Client: The target is a YdaS family helix-turn-helix protein from Gammaproteobacteria: PMDTLHPDSLVIERLGGPVKLARRLGISNRQRVQNWKARGIPADVLLANPWLRRKVMQARAEAERAGQEMVNAA

The starting nanobody, numbered sequentially along its chain, is: QVQLVESGGGLVQAGGSLRLSCGASGTTSSIFIMGWYRQASGKQRELVASIGFGDRTHYADSVKGRFTISRDNAKNTVYLQMNSLKPEDTAVYYCKALAFENLEFVDYWGQGTQVTVSS

Consultant: The structures and binding effects here are computed, so treat them as plausible estimates rather than measurements.

Client: What happens with S50D+K96T?

Consultant: The binder's Ser50, in CDR2, grazes the target's Met70, and Lys96 in CDR3 rests against that same residue. The mutant comes out far behind in the prediction, with no reliable pose. A carboxylate beside greasy methionine may be unwelcome, and threonine lacks lysine's long hydrocarbon stem.

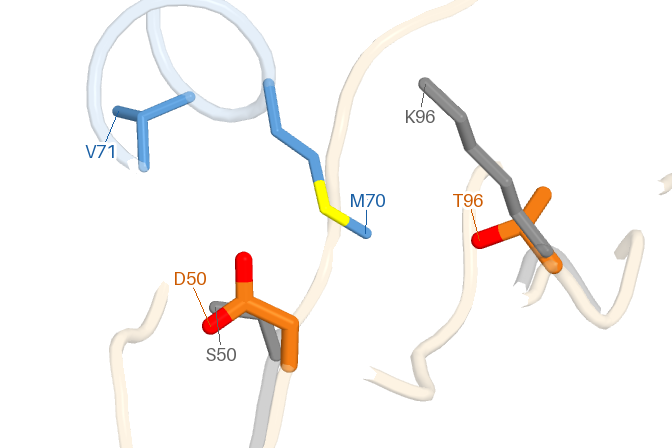
S50D+K96T overlaid on the baseline pose near Met70 and Val71, with old side chains gray, new ones orange and target residues blue. These views use one predicted model apiece and draw its polar contacts as dashes; a bond that most other predictions lack is treated as absent in the text.

Client: How about F32K+G52L?

Consultant: Phe32 in CDR1 lies against the target's Leu5, Pro7 and Ala63, while Gly52 in CDR2 brushes its Thr4. This pair is predicted to diminish binding sharply, and no convincing complex emerges. Lysine would bring charge into a nonpolar patch, and leucine may not fit where glycine sits.

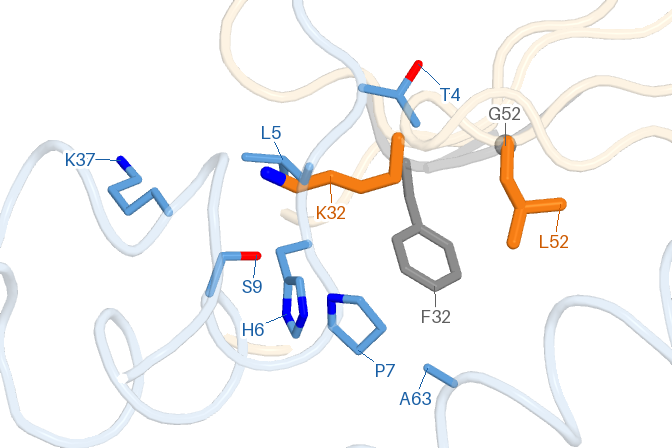
F32K+G52L overlaid on the baseline pose near the target's Thr4, Leu5, Pro7 and Ala63.

Client: And F53L+H58W?

Consultant: Both are in CDR2, where Phe53 meets the target's His6 and Pro7, and His58 meets its Val71. The prediction puts the mutant far behind, without a dependable pose. Aromatic rings pair well with proline, so leucine may be a poor replacement, or tryptophan may crowd Val71.

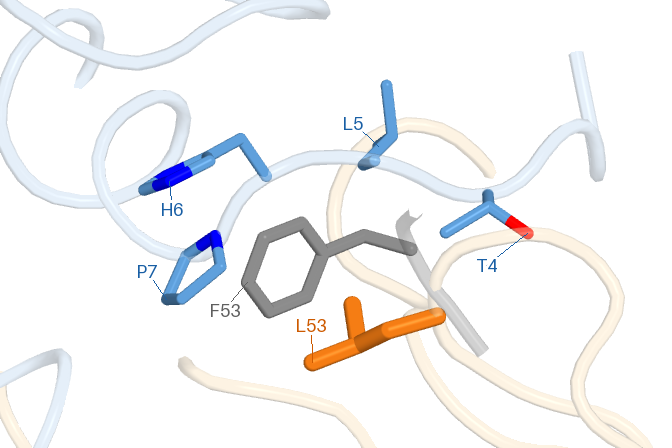
F53L beside the target's Thr4, Leu5, His6 and Pro7.

Client: What does I31F+R56Y do?

Consultant: Ile31 in CDR1 touches the target's Met2 and shares a backbone hydrogen bond with its Leu5. Arg56 in CDR2 has no lasting contact. Predicted binding drops steeply, and the binder's placement becomes uncertain. A rigid ring at 31 might disturb that backbone pairing, though the other substitution could contribute.

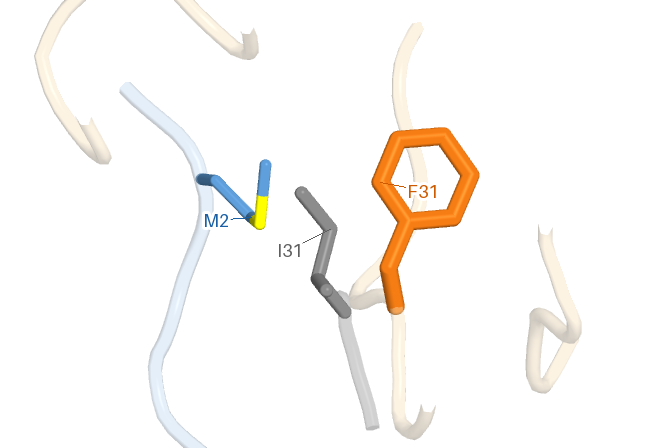
I31F beside the target's Met2.

Client: What about F53M+F100D?

Consultant: Phe53 covers the target's His6 and Pro7, and Phe100 in CDR3 leans on its Leu10. This mutant comes out behind in the prediction and has no trustworthy pose. Both sites lose a ring, and aspartate seems an awkward neighbor for leucine. The starting sequence remains the baseline.

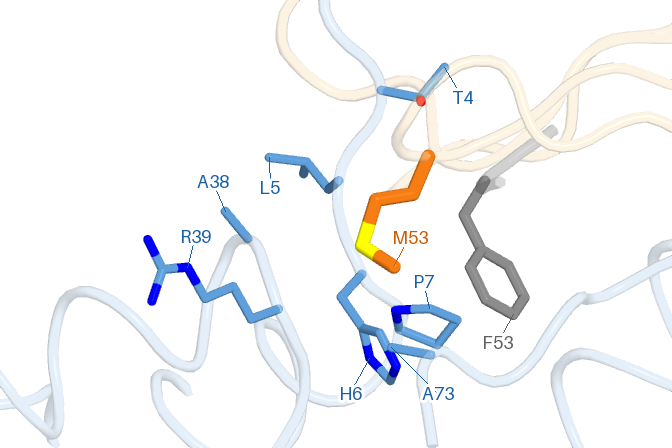
F53M with nearby target residues, including His6 and Pro7.

Client: How does S29D+F53Y fare?

Consultant: Ser29 in CDR1 only skims the target's Leu5, and Phe53 again sits on His6 and Pro7. The pair is predicted to boost binding and becomes the baseline. Asp29 remains peripheral, while Tyr53 keeps the ring contacts and hydrogen-bonds through its backbone to the target's Thr4. The loop may settle more snugly, but the gain cannot be assigned to either substitution alone.

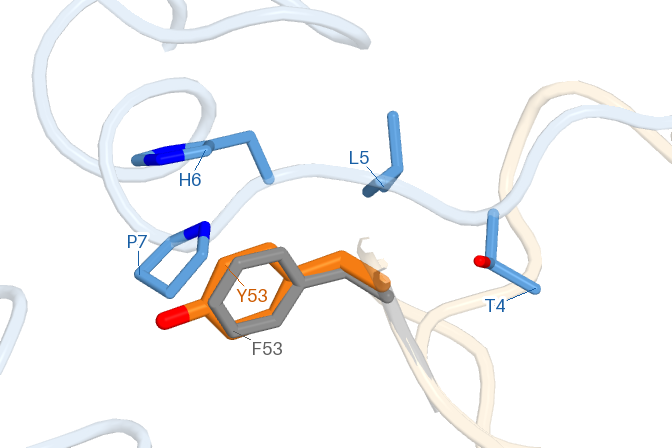
F53Y beside the target's Thr4, Leu5, His6 and Pro7.

Client: What about F100Y+E104R?

Consultant: Within CDR3, Phe100 contacts the target's Leu10, and Glu104 makes no steady contact. The mutant comes out ahead in the prediction, so both substitutions join the baseline. Tyr100 holds Leu10 and adds a hydrogen bond to the target's Arg14, while Arg104 stays unengaged. The binder's Lys96 and Leu98 lose contact with Met70 and Ala66, respectively. Tyrosine plausibly suits this spot by offering a ring to leucine and a hydroxyl to arginine, although the charge reversal at 104 could also matter.

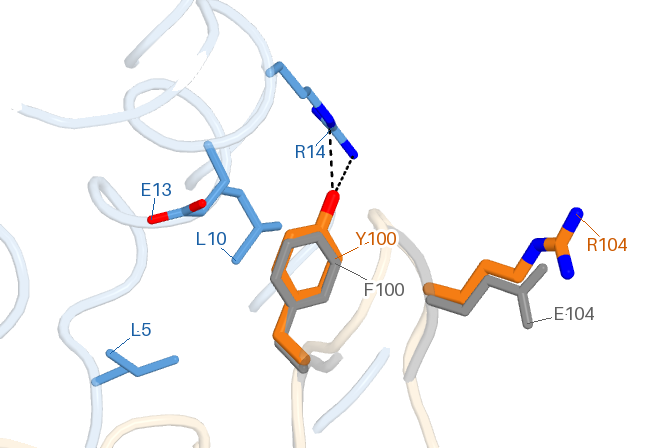
F100Y+E104R with the target's Leu5, Leu10, Glu13 and Arg14.

Client: And I33A+Y100F?

Consultant: Ile33 in CDR1 presses on the target's Met70, while Tyr100 engages its Leu10 and Arg14. Together the substitutions are predicted to diminish binding. Ala33 still reaches Met70 and Phe100 keeps Leu10, but the Arg14 bond disappears, as do the backbone bonds from the binder's Gly52 and Tyr53 to Thr4. Its Met34 and Leu98 pick up the target's Met2 and Ala66, apparently too little to offset the lost bonds.

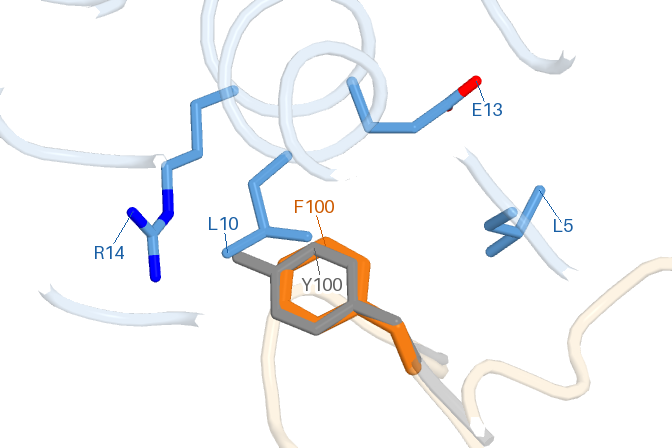
Y100F near the target's Leu10 and Arg14.

Client: How about Y100T+L103Y?

Consultant: Tyr100 spans the target's Leu10 and Arg14, and Leu103, also in CDR3, lies along its Glu13 and Arg14. This one falls far behind in the prediction. Tyr103 keeps both neighbors, but Thr100 hardly reaches Leu10 and makes no bond to Arg14, despite its hydroxyl. Threonine is probably too short, and contacts gained by the binder's Met34, Lys96 and Leu98 do not rescue the mutant.

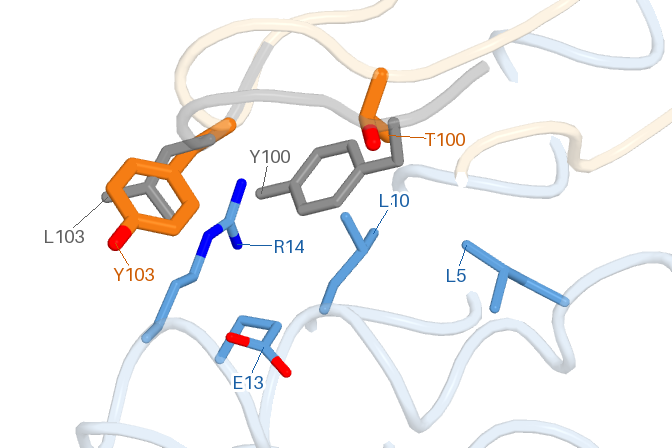
Y100T+L103Y beside the target's Leu10, Glu13 and Arg14.

Client: What comes of S30N+I33F?

Consultant: Ser30 in CDR1 brushes the target's Leu5, and Ile33 rests on its Met70. The mutant is predicted to diminish binding greatly. Asn30 stays marginal, while Phe33 touches both Met70 and the target's Gly67. The binder's Phe32 gains Leu10, and its Leu103 loses Glu13. These contacts do not explain so large a drop, though a ring wedged against the helix might shift the fit.

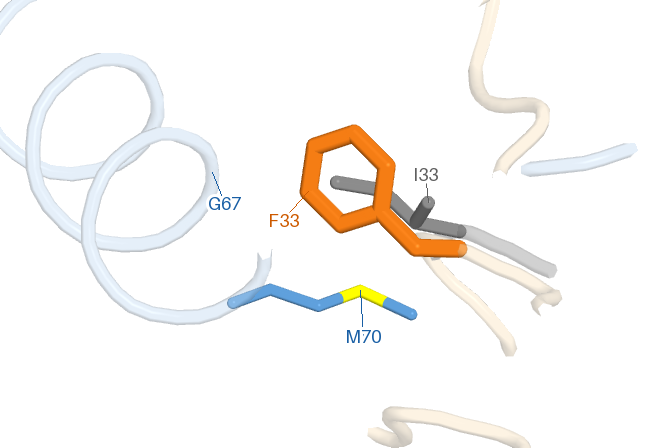
I33F against the target's Gly67 and Met70.

Client: And D29S+Y100F?

Consultant: Asp29 grazes the target's Leu5, while Tyr100 touches its Leu10 and bonds to Arg14. In the prediction, the mutant comes out behind. Ser29 is just as peripheral, and Phe100 keeps Leu10 but loses the bond, while the binder's Met34 and Lys96 gain the target's Met2 and Met70. Both mutants carrying Y100F trail the baseline, which suggests the hydroxyl helps, though each includes another substitution.

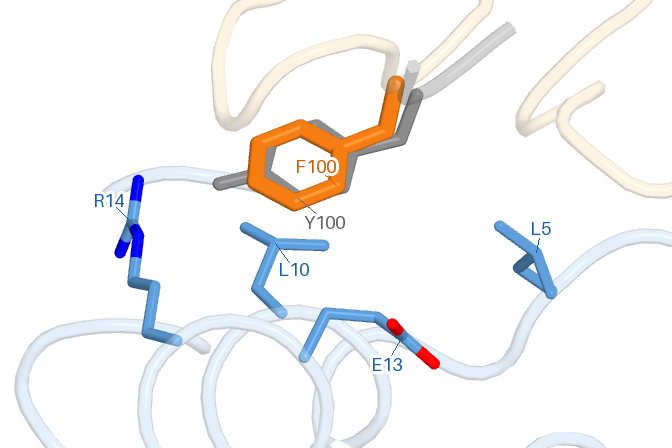
Y100F with the target's Leu5, Leu10, Glu13 and Arg14.

Client: What about F32S+I33Y?

Consultant: Phe32 nestles among the target's Leu5, Pro7 and Ala63, and neighboring Ile33 meets its Met70. Predicted binding falls heavily, with no credible pose. Serine probably leaves the nonpolar patch uncovered, while tyrosine may be too bulky at 33, as phenylalanine may have been.

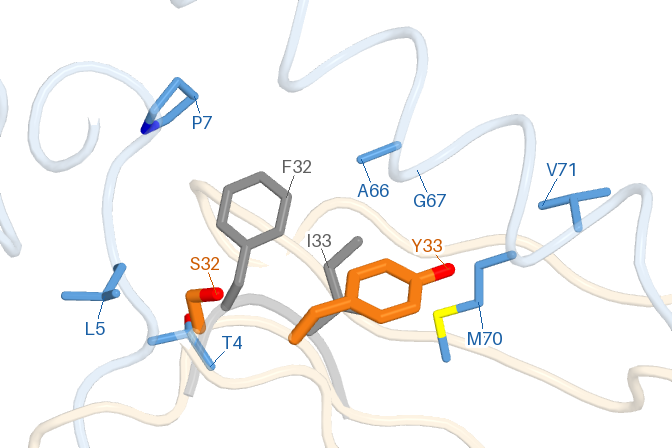
F32S+I33Y overlaid on the baseline pose near the target's Leu5, Pro7, Gly67 and Met70.

Client: How does F32V+Y100M do?

Consultant: Phe32 bridges the target's Leu5, Pro7 and Ala63, and Tyr100 links its Leu10 and Arg14. The mutant comes out behind in the prediction, and the pose moves. Val32 retains only Pro7, while Met100 spreads over the target's Leu5, Ser9, Leu10 and Glu13 without bonding to Arg14.

The binder's Met34, Lys96 and Leu98 find new contacts, but Ile33 loses its contact with Met70, Tyr37 its hydrogen bond to that residue, and His58 its contact with Val71. Greasy side chains alone seem insufficient, perhaps because the rings help position the binder.

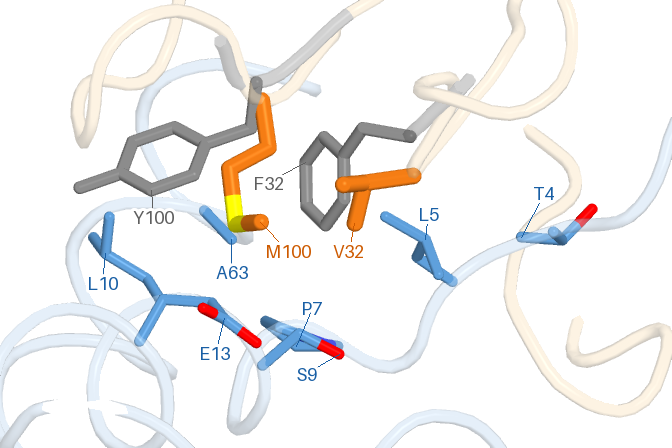
F32V+Y100M among target residues including Leu5, Pro7, Leu10 and Ala63.

Client: And A99S+L103G?

Consultant: Ala99 in CDR3 has no consistent partner, while Leu103 lies against the target's Glu13 and Arg14. The pair is predicted to diminish binding substantially. Neither Ser99 nor Gly103 holds a contact. Even charged residues have hydrocarbon stems that leucine can cover, so glycine likely gives up useful packing and may also loosen the loop.

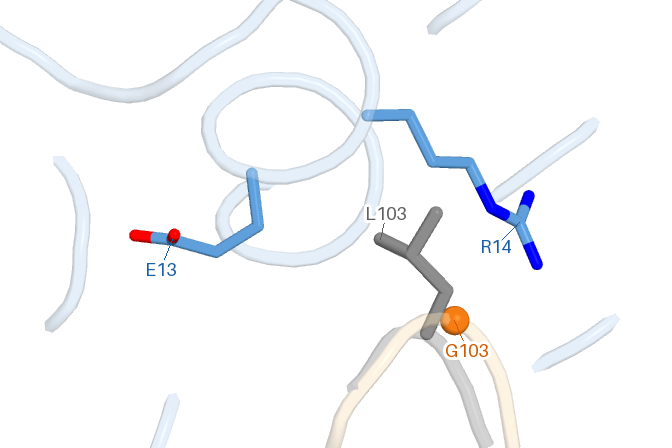
L103G beside the target's Glu13 and Arg14.

Client: What does M34I+D107N do?

Consultant: In the baseline, Met34 of CDR1 just grazes the target's Met70, and Asp107 of CDR3 has no stable contact. The mutant comes out ahead in the prediction and is carried forward. Ile34 lightly touches the target's Met2 and Met70, and Asn107 stays unengaged, while the binder's Lys96 and Leu98 regain Met70 and Ala66. Those contacts also return in a mutant that falls behind, so they hardly explain the gain. An indirect effect on loop shape or charge is possible.

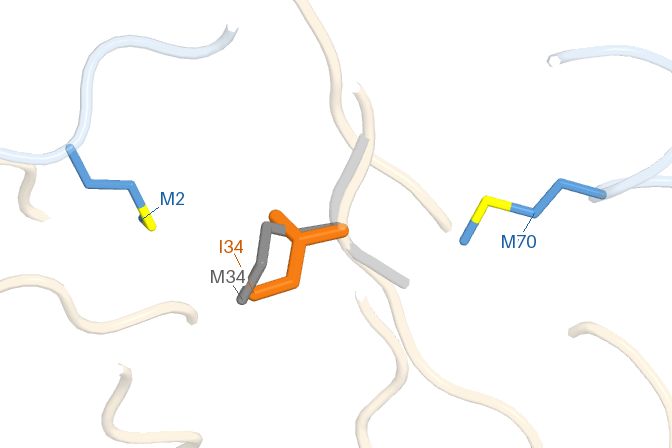
M34I with the target's Met2 and Met70.

Client: How about I31W+Y100L?

Consultant: Ile31 contacts the target's Met2 and pairs with its Leu5 backbone, while Tyr100 engages Leu10 and Arg14. The prediction leaves this mutant far behind. Trp31 keeps both interactions, but Leu100 only skims the target's Ser9 and Leu10, with no Arg14 bond.

The binder's Thr28 loses Met2, Phe32 loses Ala63, and Gly52 loses its bond to Thr4, although Ser30, Asn73 and Phe105 gain contacts. Tryptophan may nudge the loops out of place while leucine underfills the tyrosine site.

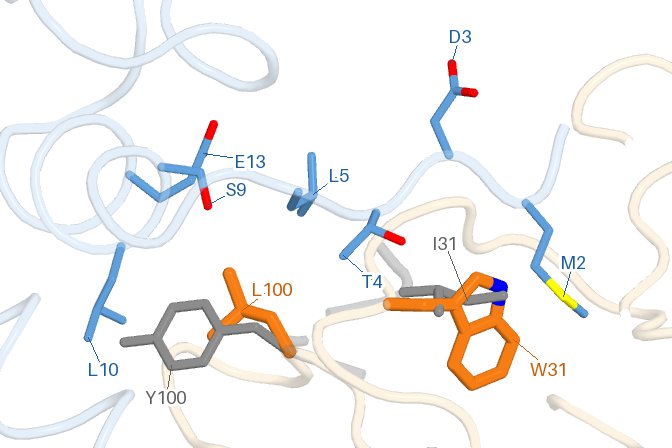
I31W+Y100L with target residues including Met2, Leu5, Ser9 and Leu10.

Client: Which design is best overall?

Consultant: The baseline carrying S29D+M34I+F53Y+F100Y+E104R+D107N comes out far ahead of the start in the prediction, with a confidently modelled interface.

Its sequence is: QVQLVESGGGLVQAGGSLRLSCGASGTTDSIFIIGWYRQASGKQRELVASIGYGDRTHYADSVKGRFTISRDNAKNTVYLQMNSLKPEDTAVYYCKALAYENLRFVNYWGQGTQVTVSS

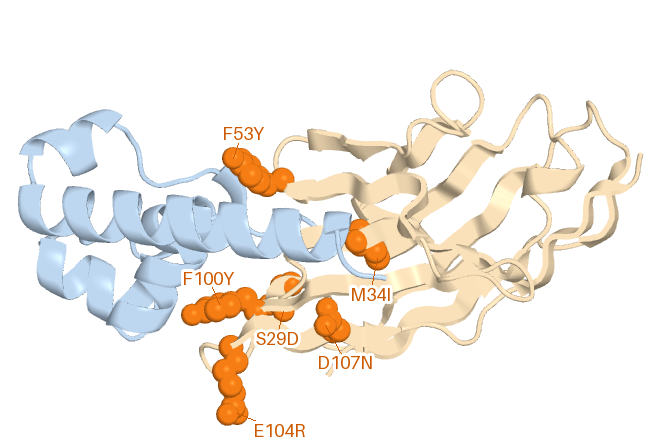
The whole final complex, with the target pale blue, the binder pale orange and side chains that differ from the start as orange spheres.

Client: What does this target want from a binder?

Consultant: The predictions favor hydrogen bonds along the target's N-terminal loop and well-fitted nonpolar contacts on its helices. The binder's Ile31, Gly52 and Tyr53 bond to that loop through their backbones, supported by framework residues Arg71, Asn73 and Asn76. Rings look best at binder positions 32, 53 and 100: phenylalanine against the target's Leu5, Pro7 and Ala63, tyrosine over His6 and Pro7, and tyrosine reaching both Leu10 and Arg14.

Medium-sized aliphatic side chains suit binder positions 31, 33 and 103, facing the target's Met2, Met70 and the Glu13 and Arg14 stems, respectively. The binder's Tyr37, Leu47, His58, Lys96, Leu98 and Phe105 complete the coverage around the target's Ala66, Met70 and Val71.

The predictions disfavor aromatic bulk at 31 or 33, losing the rings at 32, 53 or 100, stripping the side chain from 103, and putting charge against the nonpolar patches. Because every mutant pairs two substitutions, each preference for a single position remains an inference.